# A nanobody against a Nitrospirota PCRF domain-containing protein

The target was a PCRF domain-containing protein from Nitrospirota, possibly a single domain of it. The site combined a helical surface with an adjoining loop rich in acidic residues.

Target sequence: MTNEDNVASELLGEITTLLNRFPKVLEHRAAEIEATGKDPELASKLAKGADAMRDSGNLYITWARHFAGLSEGTSDAADDEDESGTFDV

Starting nanobody: QVQLVETGGGLVQPGGSLKLSCAASGSLFRNSIMGWYRQAPGKQRELVATMASSGITKSEDSVKGRFTISRDNAKNTVYLQMNSLKPEDTAVYYCNALQIGGGLLDYWGQGTQVTVSS

A model of the two together, with the target as the first chain:
Amino acid sequence: MTNEDNVASELLGEITTLLNRFPKVLEHRAAEIEATGKDPELASKLAKGADAMRDSGNLYITWARHFAGLSEGTSDAADDEDESGTFDV
Amino acid sequence: QVQLVETGGGLVQPGGSLKLSCAASGSLFRNSIMGWYRQAPGKQRELVATMASSGITKSEDSVKGRFTISRDNAKNTVYLQMNSLKPEDTAVYYCNALQIGGGLLDYWGQGTQVTVSS
Repeated sequence: MTNEDNVASELLGEITTLLNRFPKVLEHRAAEIEATGKDPELASKLAKGADAMRDSGNLYITWARHFAGLSEGTSDAADDEDESGTFDV
Repeated sequence: QVQLVETGGGLVQPGGSLKLSCAASGSLFRNSIMGWYRQAPGKQRELVATMASSGITKSEDSVKGRFTISRDNAKNTVYLQMNSLKPEDTAVYYCNALQIGGGLLDYWGQGTQVTVSS
């Protein structure tokens, strides 16, 4: 329970925020292009790209949390973790 | 209501096989990375395998070659086929769904017991 134990969790929080934002930027740009009617294929590619980036982000964070937990020794299995019958909903 | 339901746990002898199922609501299934975790008595809960919504899978090294994650999109269900089971695989197995965005929400099933003993 030192400040060093919180570094990976804080870094993962920052990474999660950015991984959530990037697909939204692509979605916004796709909507702008769609509104012009100028290039519907590009708008479609960017929207599909946003979905792909979101899926990749979910995969990254799931395994990043796992390995950060292994590195810290406590983050997935501490007594106050959700697995002890208390779940966030 | 209940969003994730695991079934298929049980007692098997070493070397045996089991197939676990996790049924999810359709919206949760389509928008999440689905995962299997396990927790043995006195041990940390550990990630076992994941299925991204794209269909990409990844497994923890300790189970590669023995466990296979798969899905049936029509039934909104993911599976964990467990072969060559060892006593060390004894644990409660949990299904998880995770979605980044909109507040990063983990959803957990109630778990299913797998016991491997001679």

Numbering runs sequentially along each chain, not by an antibody scheme. All structures and outcomes here were predicted, and none was checked by experiment. Each step altered the best design so far, called the parent.

## Step 1: Ser53→Ile

The starting nanobody could not be placed reliably on the target, so its CDR2 residue Ser53 had no assignable partners. With Ser53→Ile, computed binding went down. Placement stayed uncertain, leaving no contacts to explain the loss, and the change was dropped.

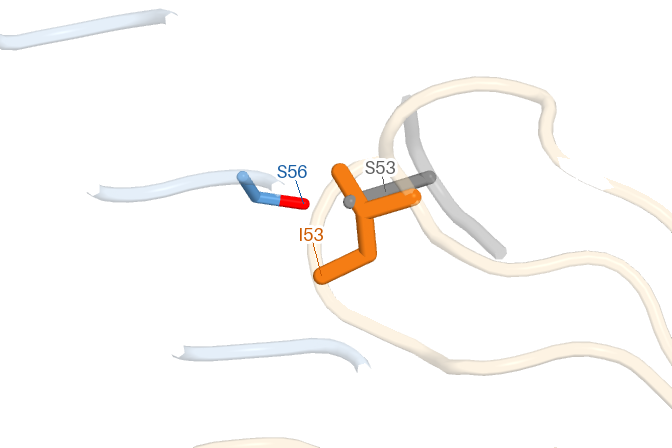
Ser53→Ile near target Ser56, with the old side chain gray, the new one orange and the target blue. Each close-up shows one of several predicted models, with close polar atoms joined by dashes; the text follows the consensus of the predictions, so the two can differ.

## Step 2: Ala52→Ile

Ala52→Ile enlarged the neighbouring CDR2 residue, whose contacts were equally unknown. The variant underperformed in silico and was discarded. It too lacked a dependable binding mode.

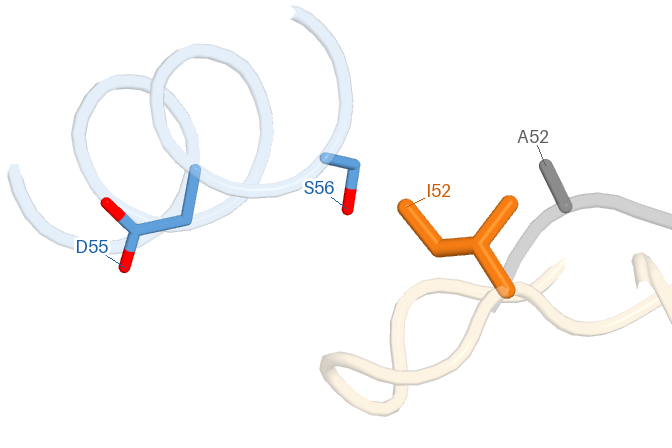
Ala52→Ile with target Asp55 and Ser56.

## Step 3: Thr50→Trp

Thr50→Trp put a large aromatic ring at another CDR2 position without defined partners. The predicted effect was negative, and threonine stayed. The complex remained too uncertain to suggest why.

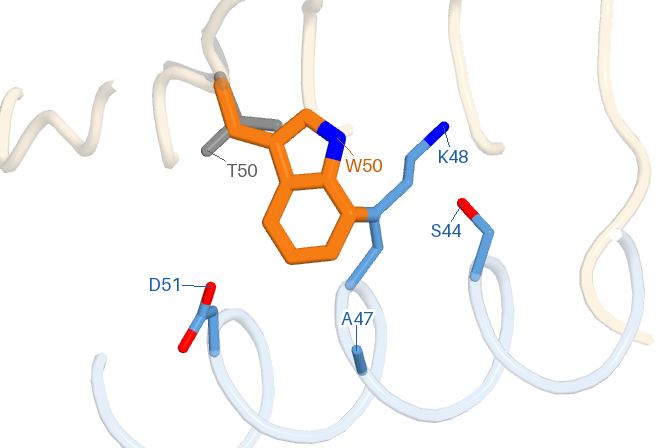
Thr50→Trp with target Ser44, Ala47, Lys48 and Asp51.

## Step 4: Leu98→Phe and Asp106→Tyr

Leu98→Phe and Asp106→Tyr replaced two CDR3 residues that had no established contacts. Computed binding went up, and the variant became the parent.

The nanobody now adopted a credible position. Its Phe98 lay against target Ile61, while its Tyr106 rested on and hydrogen-bonded to target Arg65 and made a backbone hydrogen bond with Ser84. Added aromatic surface and the removal of a negative charge near the acidic loop may both have helped, but this step could not separate them.

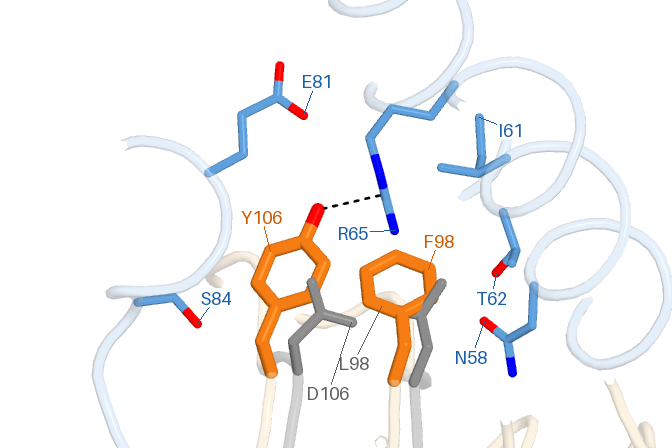
Leu98→Phe and Asp106→Tyr with target residues including Ile61, Arg65 and Ser84.

## Step 5: Ile33→Leu and Gly101→Leu

Ile33→Leu altered a CDR1 residue lying against target Asn58 and Leu59, and Gly101→Leu replaced a CDR3 glycine with a backbone hydrogen bond to target Asn20. The pair outperformed the parent in silico and was kept.

Leu33 additionally reached target Thr62. Leu101 only grazed Asn20, whose hydrogen bond passed to binder Gly102. Binder Phe98 and Tyr106 gained contacts with target Asn58 and Glu81, respectively. A closer overall fit was plausible, though neither change could be credited alone.

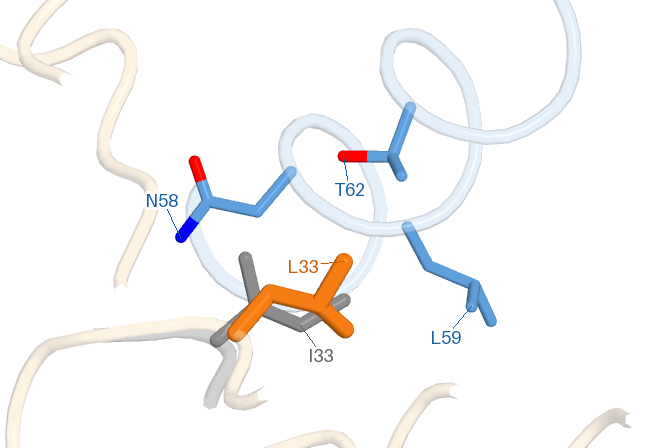
Ile33→Leu with target Asn58, Leu59 and Thr62.

## Step 6: Thr50→Phe

Thr50→Phe replaced a threonine that now touched target Trp63 and hydrogen-bonded to it. Computed binding fell sharply, and the parent stood. The variant had no reliable placement. Phenylalanine, like tryptophan earlier, was probably too bulky here, and it lacked the hydroxyl.

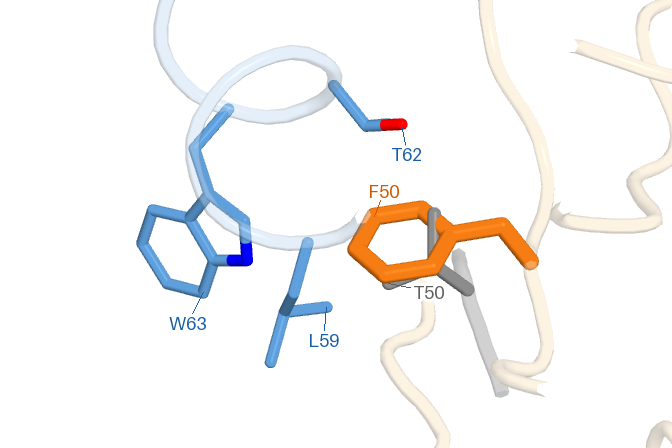
Thr50→Phe with target Leu59, Thr62 and Trp63.

## Step 7: Ala52→Asn and Tyr106→His

Ala52→Asn and Tyr106→His came together. The alanine had brushed target Asp55, while the tyrosine had hydrogen-bonded to Arg65 and leaned on Glu81. The variant was expected to be a much weaker binder and was rejected. It no longer docked convincingly, perhaps through crowding at position 52, loss of the tyrosine's contacts, or both.

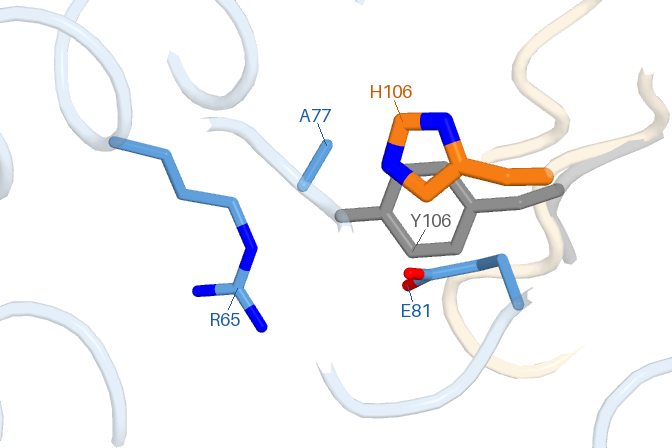
Tyr106→His with target Arg65, Ala77 and Glu81.

## Step 8: Ala52→Ser and Ser59→Thr

Ala52→Ser and Ser59→Thr modified CDR2 residues in glancing contact with target Asp55 and Trp63, respectively. Computed binding was essentially unchanged, so the parent remained.

Ser52 hydrogen-bonded to Asp55, and Thr59 still only skimmed Trp63. Binder Ile100 and Trp108 lost their respective contacts with target Gly57 and Ala77, which may have offset the new bond.

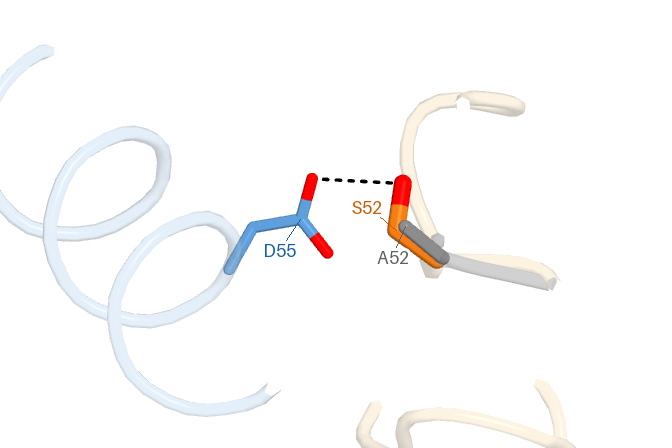
Ala52→Ser with target Asp55.

## Step 9: Lys58→Met

Lys58→Met removed the charge from a CDR2 side chain resting on target Trp63. The predicted effect was positive, and the change was carried forward.

Methionine kept that contact. Binder Leu104 gained one with target Arg65, while binder Ile100, Tyr106 and Trp108 parted from Gly57, Glu81 and Ala77, respectively. A nonpolar side chain probably suited the tryptophan ring's surroundings better, since it costs less to shield from water.

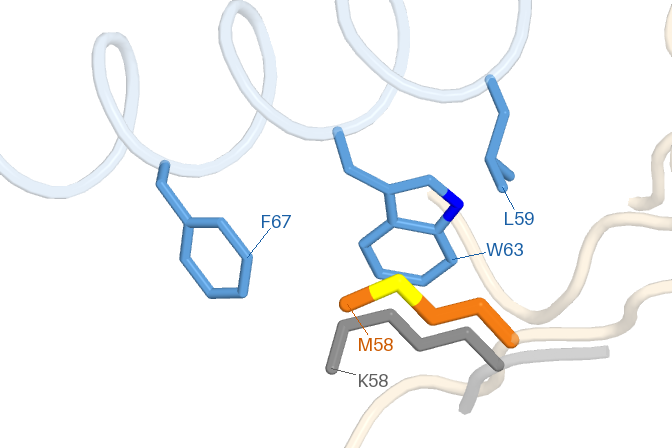
Lys58→Met with target Leu59, Trp63 and Phe67.

## Step 10: Ser53→Ile

Ser53→Ile recurred, now in a parent whose serine made a backbone hydrogen bond to target Asp55. This time computed binding went up, and isoleucine was retained.

Ile53 preserved the bond and also settled against Asp55. Binder Gln44 gained a hydrogen bond to the backbone of target Ser75, and binder Tyr106 met Ala78. The contrast with step 1 suggested that the larger side chain paid off only once CDR2 was held beside the target.

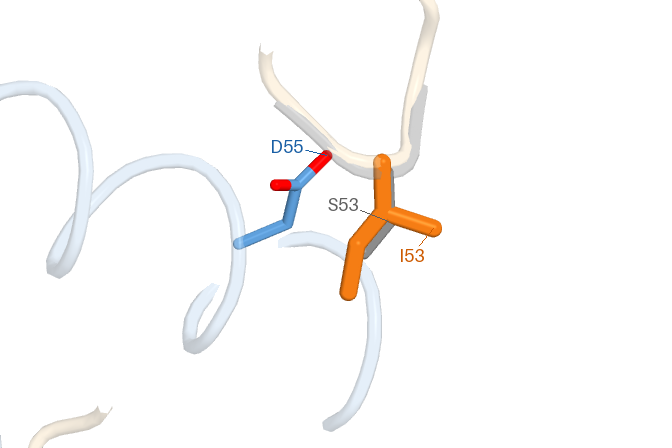
Ser53→Ile with target Asp55.

## Step 11: Gly102→Pro

Gly102→Pro replaced the CDR3 glycine whose backbone bonded to target Asn20. The change was expected to hurt and was not kept. Proline found no lasting partner, although binder Leu101 gained contacts with target Asn20 and Arg54. Proline lacks an amide hydrogen and restricts the backbone, and either feature could have cost the bond.

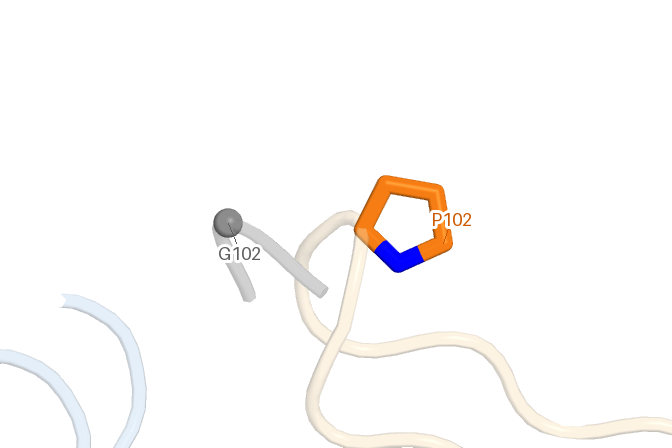
Gly102→Pro, with no target residue near enough to be drawn.

## Step 12: Leu33→Phe

Leu33→Phe enlarged the residue nestled against target Asn58, Leu59 and Thr62. The variant underperformed badly in silico, so leucine stayed. The ring touched the same residues, but binder Ile100 lost its backbone hydrogen bond to Asn58. Extra bulk in CDR1 may thus have disturbed the seating of CDR3.

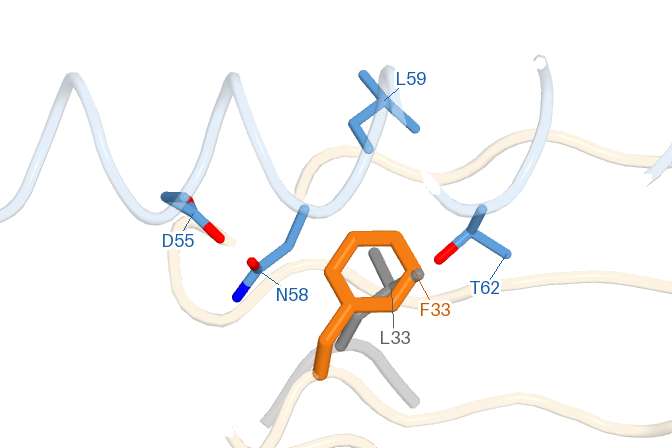
Leu33→Phe with target Asp55, Asn58, Leu59 and Thr62.

## Step 13: Gly102→Arg

Gly102→Arg put a long, charged side chain on the residue bonded to target Asn20. Computed binding went down, and glycine remained. Like proline, arginine lost the bond and made no persistent contact. Because arginine has an amide hydrogen, the shared cause was more likely a loop shape that favored glycine.

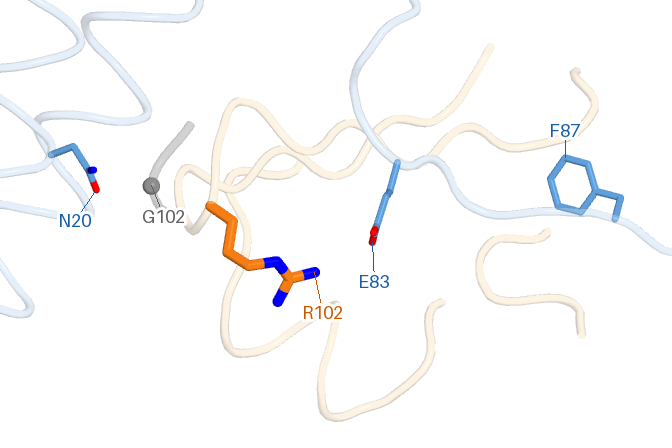
Gly102→Arg with target Asn20, Glu83 and Phe87.

## Step 14: Ala52→Asp

Ala52→Asp introduced a carboxylate where alanine had lightly touched target Asp55. The predicted effect was strongly negative, and the change was rejected. The two aspartates pressed together, making charge repulsion a likely cause. Size may also have mattered, as the isoleucine and asparagine variants had lost ground too.

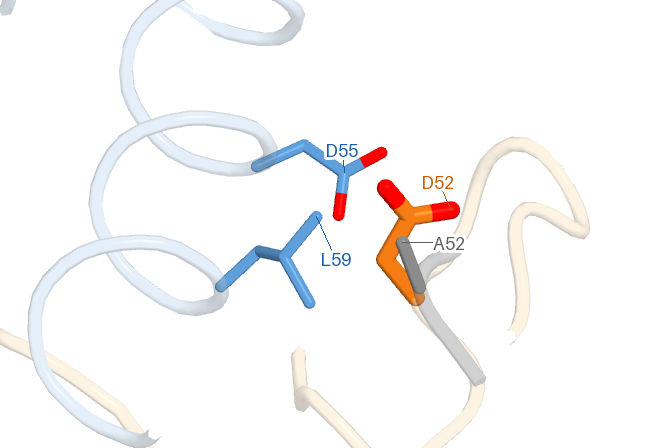
Ala52→Asp with target Asp55 and Leu59.

## Step 15: Ile56→Asn and Leu101→Ala

Ile56→Asn in CDR2 and Leu101→Ala in CDR3 replaced residues that only just reached target Leu59 and Asn20, respectively. Computed binding dropped steeply, and both changes were discarded.

Neither new residue held a contact, and the nanobody shifted. Its Ile100 lost the backbone bond to target Asn58, and its Tyr106 left Ala78. The sparse original contacts did not explain so large a loss; one or both side chains may have supported the loops.

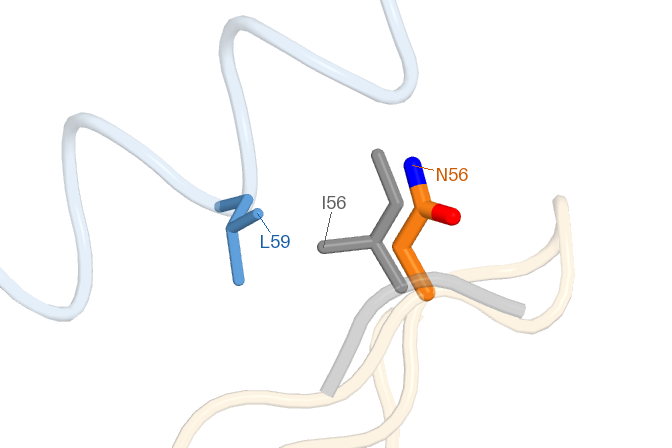
Ile56→Asn with target Leu59.

## Step 16: Phe98→Leu and Tyr106→Phe

Phe98→Leu removed a ring lying against target Asn58 and Ile61, while Tyr106→Phe took the hydroxyl from a residue that bonded to Arg65 and touched Ala78. The variant was expected to be a weaker binder and was set aside.

Leu98 kept only Asn58, and Phe106 only Ala78. New contacts from binder Ile100 to target Asn58 and from binder Leu104 to Ile61 apparently did not compensate. Either change could have been responsible.

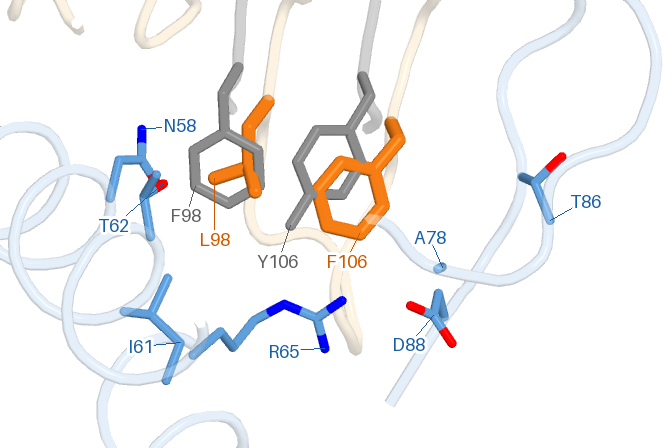
Phe98→Leu and Tyr106→Phe with target residues including Asn58, Ile61, Arg65 and Ala78.

## Step 17: Met58→Leu and Ser59→Val

Met58→Leu and Ser59→Val altered two neighbours of target Trp63, the first resting on it and the second scarcely reaching it. The predicted effect was neutral, and the parent was retained. Leu58 contacted target Leu59 as well as Trp63, while Val59 stayed marginal. This patch seemed to accept either nonpolar residue at position 58.

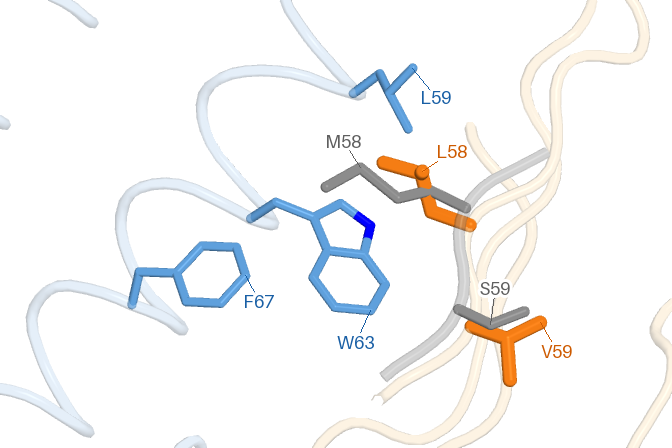
Met58→Leu and Ser59→Val with target Leu59, Trp63 and Phe67.

## The resulting design

The best design came from step 10 and carried Ile33→Leu, Ser53→Ile, Lys58→Met, Leu98→Phe, Gly101→Leu and Asp106→Tyr. It far outperformed the start in silico, although its interface was predicted with only moderate confidence.

Final nanobody: QVQLVETGGGLVQPGGSLKLSCAASGSLFRNSLMGWYRQAPGKQRELVATMAISGITMSEDSVKGRFTISRDNAKNTVYLQMNSLKPEDTAVYYCNAFQILGGLLYYWGQGTQVTVSS

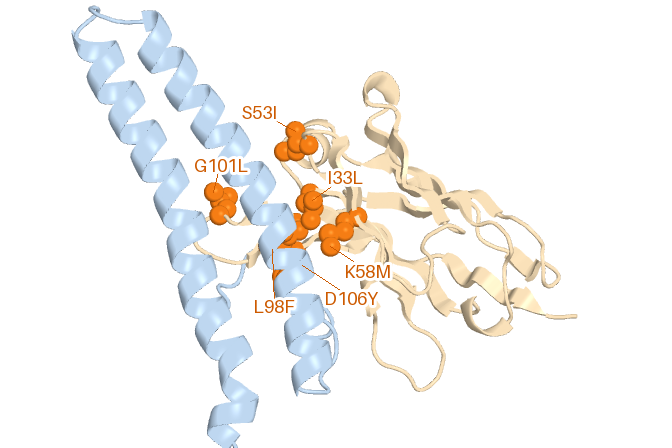
The final complex, with the target pale blue, the binder pale orange and side chains differing from the start as orange spheres.

## What the predictions favored

In CDR3, the predictions favored an aromatic pair: Phe98 against target Asn58 and Ile61, and Tyr106 with a hydroxyl for Arg65. Backbone hydrogen bonds from binder Ile100 to target Asn58 and from the flexible Gly102 to Asn20 also appeared important.

Elsewhere, the preferred binder residues were nonpolar and moderate in size: Leu33 against target Asn58, Leu59 and Thr62, Ile53 against Asp55, and methionine or leucine at 58 against Trp63. Position 50 suited a small hydrogen-bonding threonine, and position 52 alanine or serine. The framework completed the modelled interface, with Leu47 and Glu60 around target Trp63 and His66, and Tyr37, Gln44 and Trp108 along the acidic loop.

The predictions argued against aromatic rings at binder positions 33 and 50, larger or acidic residues at 52, replacing Gly102, and stripping nonpolar bulk from 56 and 101 together.